Mutations in a minibinder designed against ribosomal silencing factor RsfS

The target, RsfS from Calditrichota: MSSEELARHIIEYAQEKKGHQIVLMNISKLTTIADYFVIVTGDSPTQVKAISDHIDDELRDLGVRSRHKEGYQFLNWVLLDYVDVIVHVLQPHTREFYAIERLWADAEMEYITEEVA

The starting binder, a 71-residue minibinder: QYDPERALLFIEFFIMALAANPKPEKERELVLEMIDYFLKKLEKLKKDKKVRKKAKKFEKKLKKLKKKLEQ

The predicted pose of the binder on its target:
């Protein structure tokens, strides 16, 4: 499974739990840390947990396990590390405050459509 | 499989974000709790030869940021 294929699966799983304001960031030209960031907003700690758990569970069914999971104790910002793709699930004010997109502003960005609201 | 260098990624992103846009009031108590949590994790990571130098660097940065937030 390519890193882009993995990122597309993650985006779909996030949307299934009502994750929104989803951005796919190609950071492969900027760093060796990963190929993509996937940034997702969840409206509450409960929704952040639901999105994060769903991504983790669905990928595990495909035989893909996260290398590292952080922030689960706080649920304002959860990081799921799938090596080639790093997922950030954040509450709205936390996302605005930390502004991960601005820290990586040179990345190629795809803003995922939210047609089905 | 656990990788100590990857375990530092979240701490690195947190330090970068907080340094770029420190906001005290609404998130202040939660941010201080997160700093304390990360400082505790760094105590363990400082014992790992692969990441000791980086863990000490992040510890120094977090302690400085904590002090600034407590003012």
């Amino acid at each position: 499974m390519s890193s882009e294929e993995l990122a597309r699966h993650i985006i779909e799983y996030a949307q299934e739990k009502k994750g929104h304001q989803i951005v796919l960031m190609n950071i492969s030209k900027l760093t060796t840390i990963a190929d993509y960031f996937v940034i997702v907003t969840g409206d509450s700690p409960t929704q952040v947990k639901a999105i994060s758990d769903h991504i983790d569970d669905e990928l595990r069914d495909l035989g893909v396990r996260s290398r590292h999971k952080e922030g689960y104790q706080f649920l304002n910002w959860v990081l799921l590390d799938y090596v080639d793709v790093i997922v950030h699930v954040l509450q709205p004010h936390t996302r605005e405050f930390y502004a991960i997109e601005r820290l990586w502003a040179d990345a190629e960005m795809e803003y995922i459509t939210e047609e089905v609201a | 499989q656990y990788d100590p260098e990857r375990a530092l990624l979240f701490i690195e992103f947190f330090i970068m974000a907080l340094a770029a846009n420190p906001k005290p009031e609404k998130e202040r108590e939660l941010v201080l709790e997160m700093i304390d949590y990360f400082l505790k994790k760094l105590e363990k990571l400082k014992k790992d030869k692969k990441v000791r130098k980086k863990a000490k660097k992040f510890e120094k940065k977090l302690k400085k940021l904590k002090k600034k937030l407590e003012q």

The site on the target centred on strands carrying Phe37, Trp77, Leu79, Ile86 and His88. Around them lay charged Arg67, Glu70 and Asp81, loop residues including Ile33 and Phe74, and helical His93, Phe97 and Tyr98. The binder met this surface mainly with its first two helices. All structures and outcomes here are a structural model's predictions, and none has been verified by experiment. Each trial mutated the parent, meaning the best binder up to that point, and was compared with it.

Trial 1 put arginine in place of Phe10 and valine in place of Ala17, both in the first helix. Predicted binding was much weaker, and the variant could not be placed reliably on the target. Phe10 had rested against the target's Glu70, Gly71, Trp77 and Leu79, and Ala17 against its Tyr98. Charge on a largely nonpolar patch may have been costly, as may a branched side chain in alanine's space.

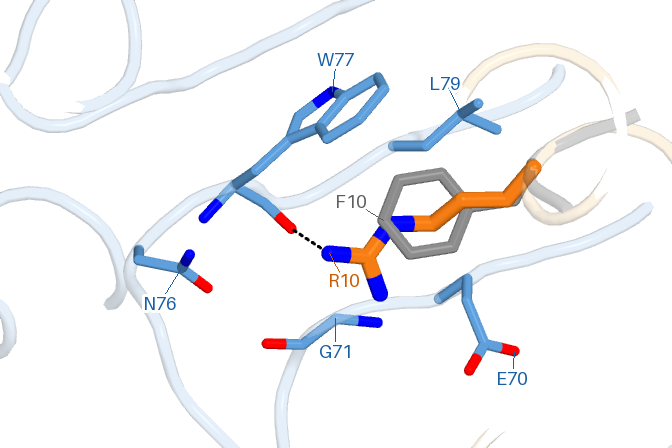
Arginine in place of Phe10 near target Glu70, Trp77 and Leu79, with the old side chain gray, the new one orange and target residues blue. Here and below, any dashes link polar atoms that lie close in one sampled model; the discussion ignores those that don't recur across predictions.

Trial 2 combined tyrosine in place of Ala17, glutamine in place of Lys23 and asparagine in place of Tyr37. The result was far weaker predicted binding, with no dependable bound structure. Lys23, in a loop, had made no lasting contact, so the other mutations were likelier causes. Tyrosine may have crowded the target's Tyr98, while asparagine offered less surface than the ring that had lain against target Gln73 and Phe74.

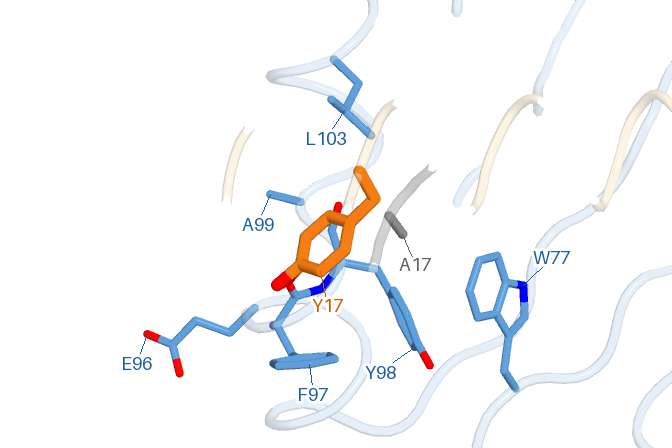
Tyrosine in place of Ala17 near target Trp77, Phe97, Tyr98 and Leu103.

Trial 3 introduced asparagine in place of Leu9, serine in place of Ala17 and lysine in place of Met34. Predicted binding weakened sharply, leaving the binder's position uncertain. The original residues had touched the target's Ile33, Tyr98 and Phe74, respectively. Each replacement brought a polar or charged group to a nonpolar contact, where shedding water is costly, but their effects could not be separated.

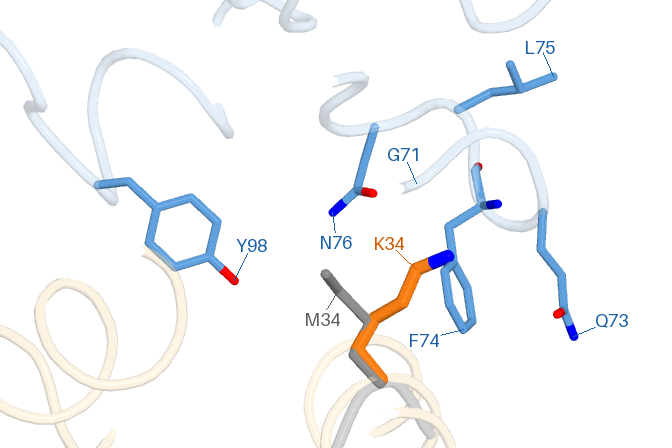
Lysine in place of Met34 near target Gln73, Phe74 and Asn76, with the variant overlaid on the parent's pose.

In trial 4, the sole mutation was tyrosine in place of Arg6, and predicted binding was much weaker. From the first helix, the arginine had formed a salt bridge with the target's Asp81 and hydrogen bonds to the backbone of its Ile33 and Val83. Tyrosine lay against target Arg67 and His68 instead. A neutral ring apparently could not substitute for a positive group able to donate hydrogen bonds in several directions.

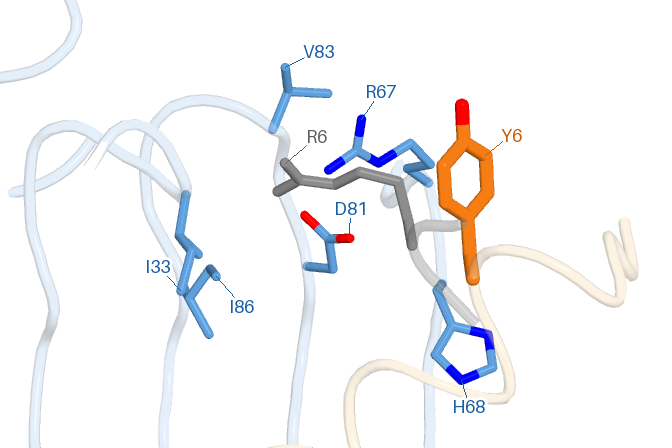
Tyrosine in place of Arg6 near target Ile33, Arg67, His68, Asp81 and Val83.

Trial 5 paired phenylalanine in place of Arg6 with glycine in place of Ala17. This also gave far weaker predicted binding, and no trustworthy arrangement of the complex emerged. Phenylalanine could supply none of arginine's polar bonds, which may have been explanation enough. Glycine also removed the methyl group facing target Tyr98, and it tends to loosen helices.

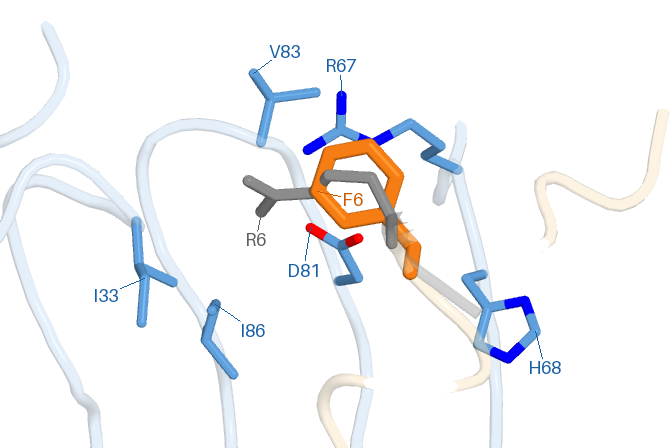
Phenylalanine in place of Arg6 near target Ile33, Asp81 and Val83.

Trial 6 placed histidine in place of Gln1 and tyrosine in place of Phe38. Predicted binding was stronger, and the variant became the parent. Either residue at the binder's tip only grazed the target's Arg67. In the second helix, Phe38 had lacked a consistent partner, whereas tyrosine leaned on target Glu70 and formed a hydrogen bond with it. The added hydroxyl was the likelier source of the gain, though it was not tested alone. Binder Phe10 meanwhile lost contact with target Gly71.

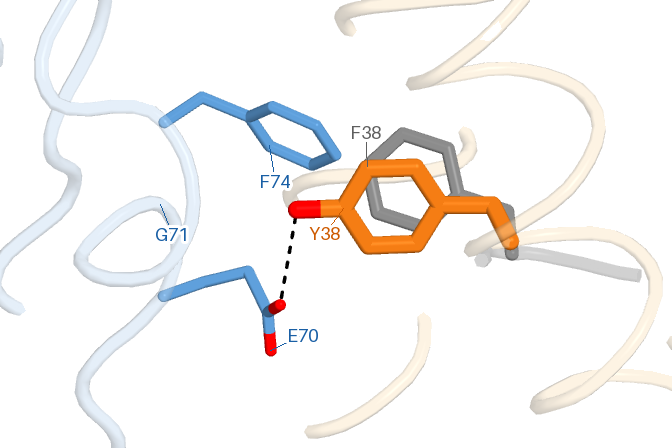
Tyrosine in place of Phe38 near target Glu70, Gly71 and Phe74.

With glutamate in place of Leu30, trial 7 gave much stronger predicted binding and supplied the next parent. The leucine, in the second helix, had sat against the target's Phe74 and Asn76. Glutamate left Phe74 but made hydrogen bonds to Asn76 and target His93, suggesting that this spot suited an acceptor better than a hydrocarbon. Other contacts shifted too. Binder Phe13 reached target Ile33 and binder Leu18 reached target Tyr98, while binder Glu27 let go of target His93 and Thr94, and binder Arg6 lost its bond to the Ile33 backbone.

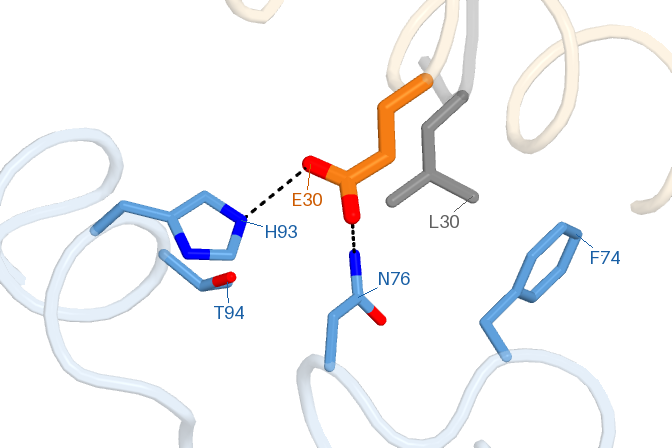
Glutamate in place of Leu30 near target Phe74, Asn76, His93 and Thr94.

Trial 8 brought together glutamate in place of Phe10, glutamine in place of Glu30 and valine in place of Met34. Predicted binding became far weaker, with no well-defined binding mode. The new glutamate put negative charge where a ring had covered the target's Trp77 and Leu79, close to its acidic Glu70. Valine may have been too short to reach target Phe74. Given these changes, the trial could not show whether glutamine would preserve the bonds to target Asn76 and His93.

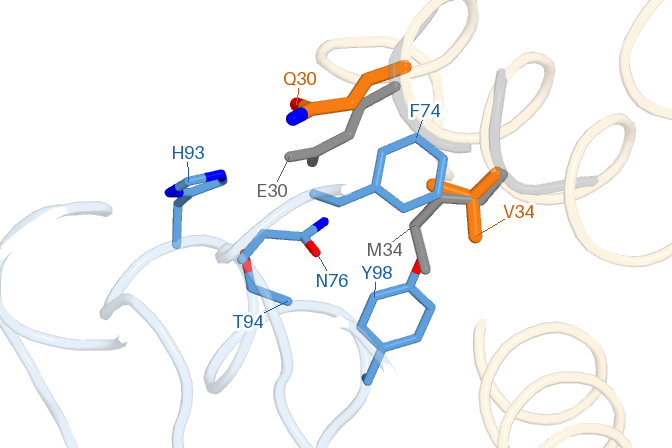
Glutamine in place of Glu30 and valine in place of Met34 near target Phe74, Asn76 and His93, with the variant overlaid on the parent's pose.

Trial 9 used glutamine in place of Glu27, phenylalanine in place of Leu45 and proline in place of Lys49. Stronger predicted binding made this the new parent. Glutamine lay against the target's Phe97, as glutamate had by then, and the other two positions had no sustained target contact before or after. Elsewhere, binder Arg6 gained hydrogen bonds to the backbone of target Ile33 and Val83, and binder Ala7 met target His68. Contacts at the mutated positions did not explain the improvement.

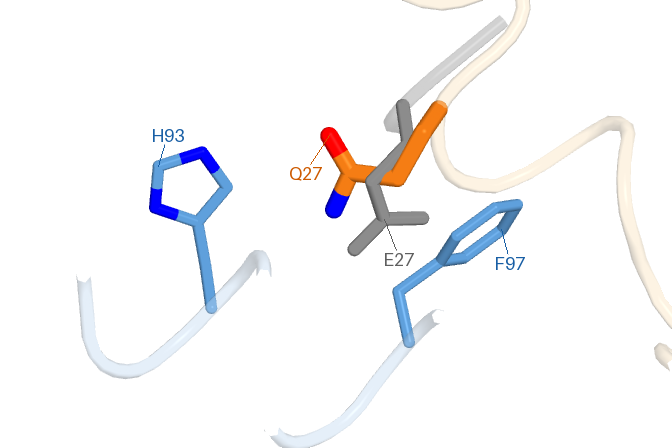
Glutamine in place of Glu27 near target His93 and Phe97.

Trial 10 had glutamate in place of Gln27, aspartate in place of Glu29 and lysine in place of Glu33, all in the second helix. Predicted binding was essentially unchanged, and the parent was kept. Position 27 still touched the target's Phe97, position 29 had no regular partner, and position 33 only brushed target Phe74. Restoring glutamate without evident cost hinted that Gln27 had not driven the preceding gain.

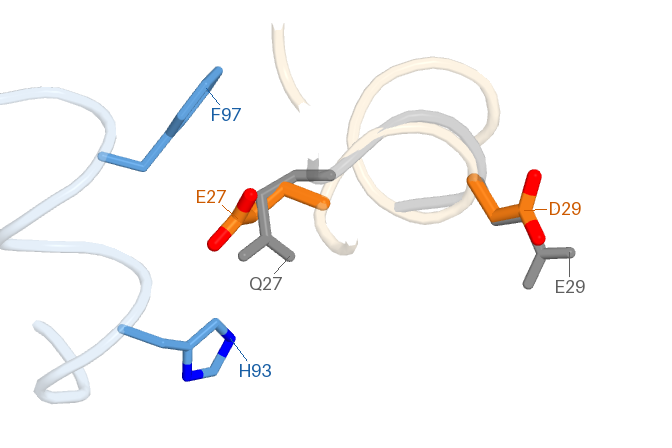
Glutamate in place of Gln27 and aspartate in place of Glu29 near target His93 and Phe97.

In trial 11, lysine in place of Glu33 was joined by arginine in place of Lys57. Predicted binding stayed about level, and neither was retained. Position 33 skimmed the target's Phe74 with either charge, which probably explained its tolerance. Position 57, in the third helix, did not engage the target.

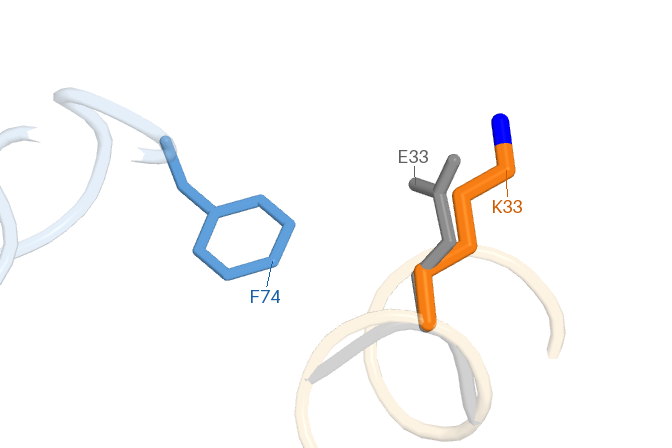
Lysine in place of Glu33 beside target Phe74.

Glutamate in place of Met16, in trial 12, left predicted binding much the same, so the parent stood. This first-helix methionine had only glanced off the target's Leu103 and Trp104, and glutamate kept a faint contact with Leu103. The position seemed peripheral enough to accept a charge. Binder His1 also settled against target Arg67, with no apparent benefit.

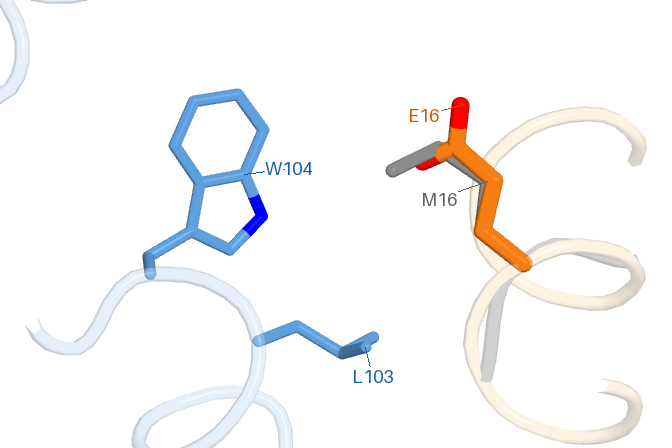
Glutamate in place of Met16 near target Leu103 and Trp104.

Trial 13 set methionine in place of Arg6, isoleucine in place of Phe13 and aspartate in place of Ala17. Much weaker predicted binding followed, and the docking was unresolved. Phe13 had nestled among the target's Ile33, Phe37, Trp77, Leu79, Ile86 and His88, a space that isoleucine would probably underfill. Methionine could not keep the salt bridge to target Asp81, and aspartate brought charge up against target Tyr98. Any of these might have been responsible.

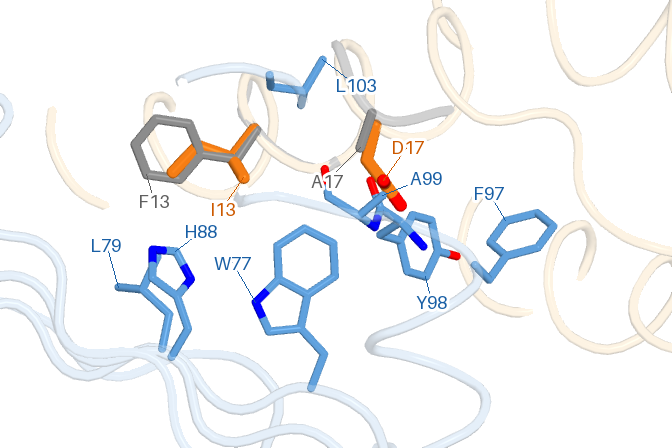
Isoleucine in place of Phe13 and aspartate in place of Ala17 near target Trp77, Leu79, His88 and Tyr98, with the variant overlaid on the parent's pose.

Trial 14 combined isoleucine in place of Ala17, threonine in place of Pro24 and aspartate in place of Glu33. Predicted binding was far weaker. Isoleucine reached beyond the target's Tyr98 to its Trp77, Ile100 and Leu103. However, binder Phe10 moved from target Glu70 and Trp77 toward Ile33 and Asp81, and binder Ala7 left target His68. The extra bulk may have displaced the first helix, so wider contact need not mean a better fit. Threonine lost proline's light touch on target Phe97, while position 33 remained marginal.

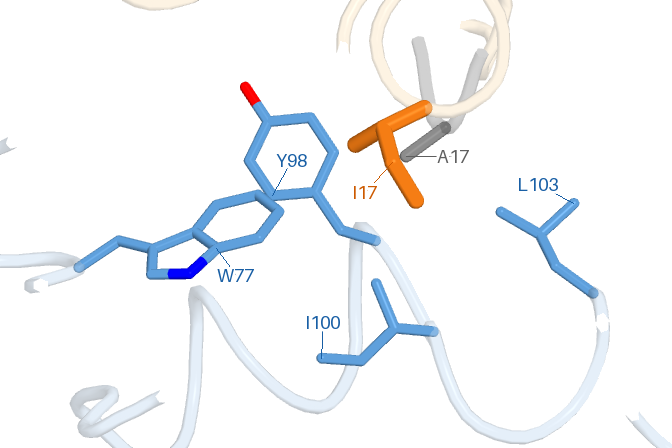
Isoleucine in place of Ala17 near target Trp77, Tyr98, Ile100 and Leu103.

Trial 15 introduced tyrosine in place of Phe14, glycine in place of Pro24 and isoleucine in place of Val31. These made predicted binding much weaker, and no convincing complex was obtained. Phe14 had lain against the target's Trp77 and Tyr98, where an added hydroxyl might have lacked room or a partner. Isoleucine enlarged a side chain already touching target Phe97, and glycine may have loosened the start of the second helix. No single cause could be identified.

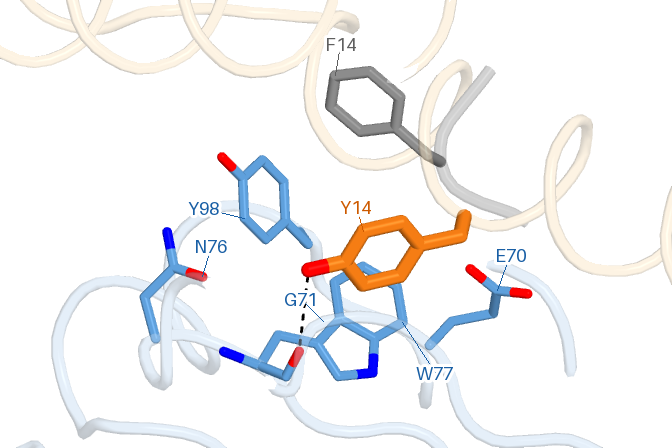
Tyrosine in place of Phe14 near target Glu70, Asn76, Trp77 and Tyr98.

Trial 16 put glutamine in place of Pro22. Predicted binding hardly changed, and the parent was retained. Neither residue, in the loop between the first two helices, held any contact with the target, consistent with the lack of effect.

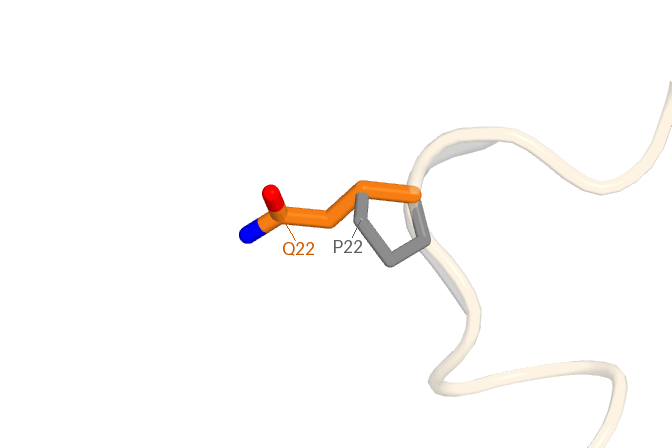
Glutamine in place of Pro22, with no target residue near enough to be shown.

The best design overall came from trial 9 and carried His1, Gln27, Glu30, Tyr38, Phe45 and Pro49. Its predicted binding was much stronger than that of the starting binder, and its interface was modelled with confidence.

The final sequence: HYDPERALLFIEFFIMALAANPKPEKQREEVLEMIDYYLKKLEKFKKDPKVRKKAKKFEKKLKKLKKKLEQ

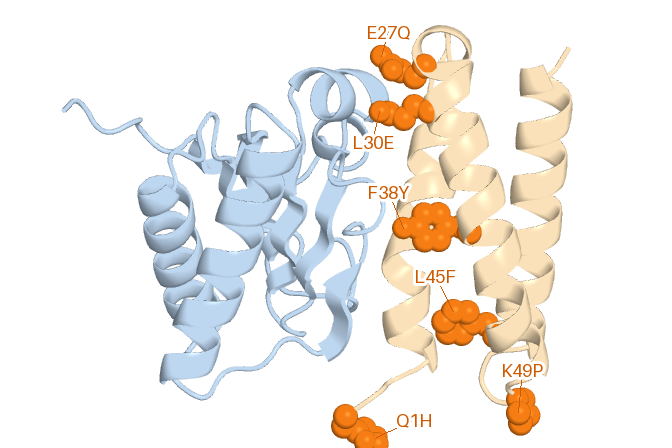
The whole final complex, with the target pale blue, the binder pale orange and side chains that differ from the start shown as orange spheres.

The predictions favored a nonpolar core bordered by well-matched polar groups. In the binder's first helix, this meant phenylalanines at positions 10, 13 and 14 over the target surface around Trp77, Leu79 and Tyr98, with a small alanine at 17. In the second, Val31 met target Phe97, and Met34 and Tyr37 covered target Phe74. The clearest polar preferences, each shown by a single mutation, were arginine at binder position 6 for target Asp81 and nearby backbone, and glutamate at 30 for target Asn76 and His93. Tyrosine at 38, bonding to target Glu70, was probably helpful too.

The predictions argued against replacing Arg6 with an uncharged residue, putting charge into the core, or resizing its side chains. Every variant that altered Ala17 had much weaker predicted binding, although, as with the other core positions, it was never changed alone. Binder positions 16, 22, 27, 29, 33 and 57 appeared more tolerant, but offered no clear gain.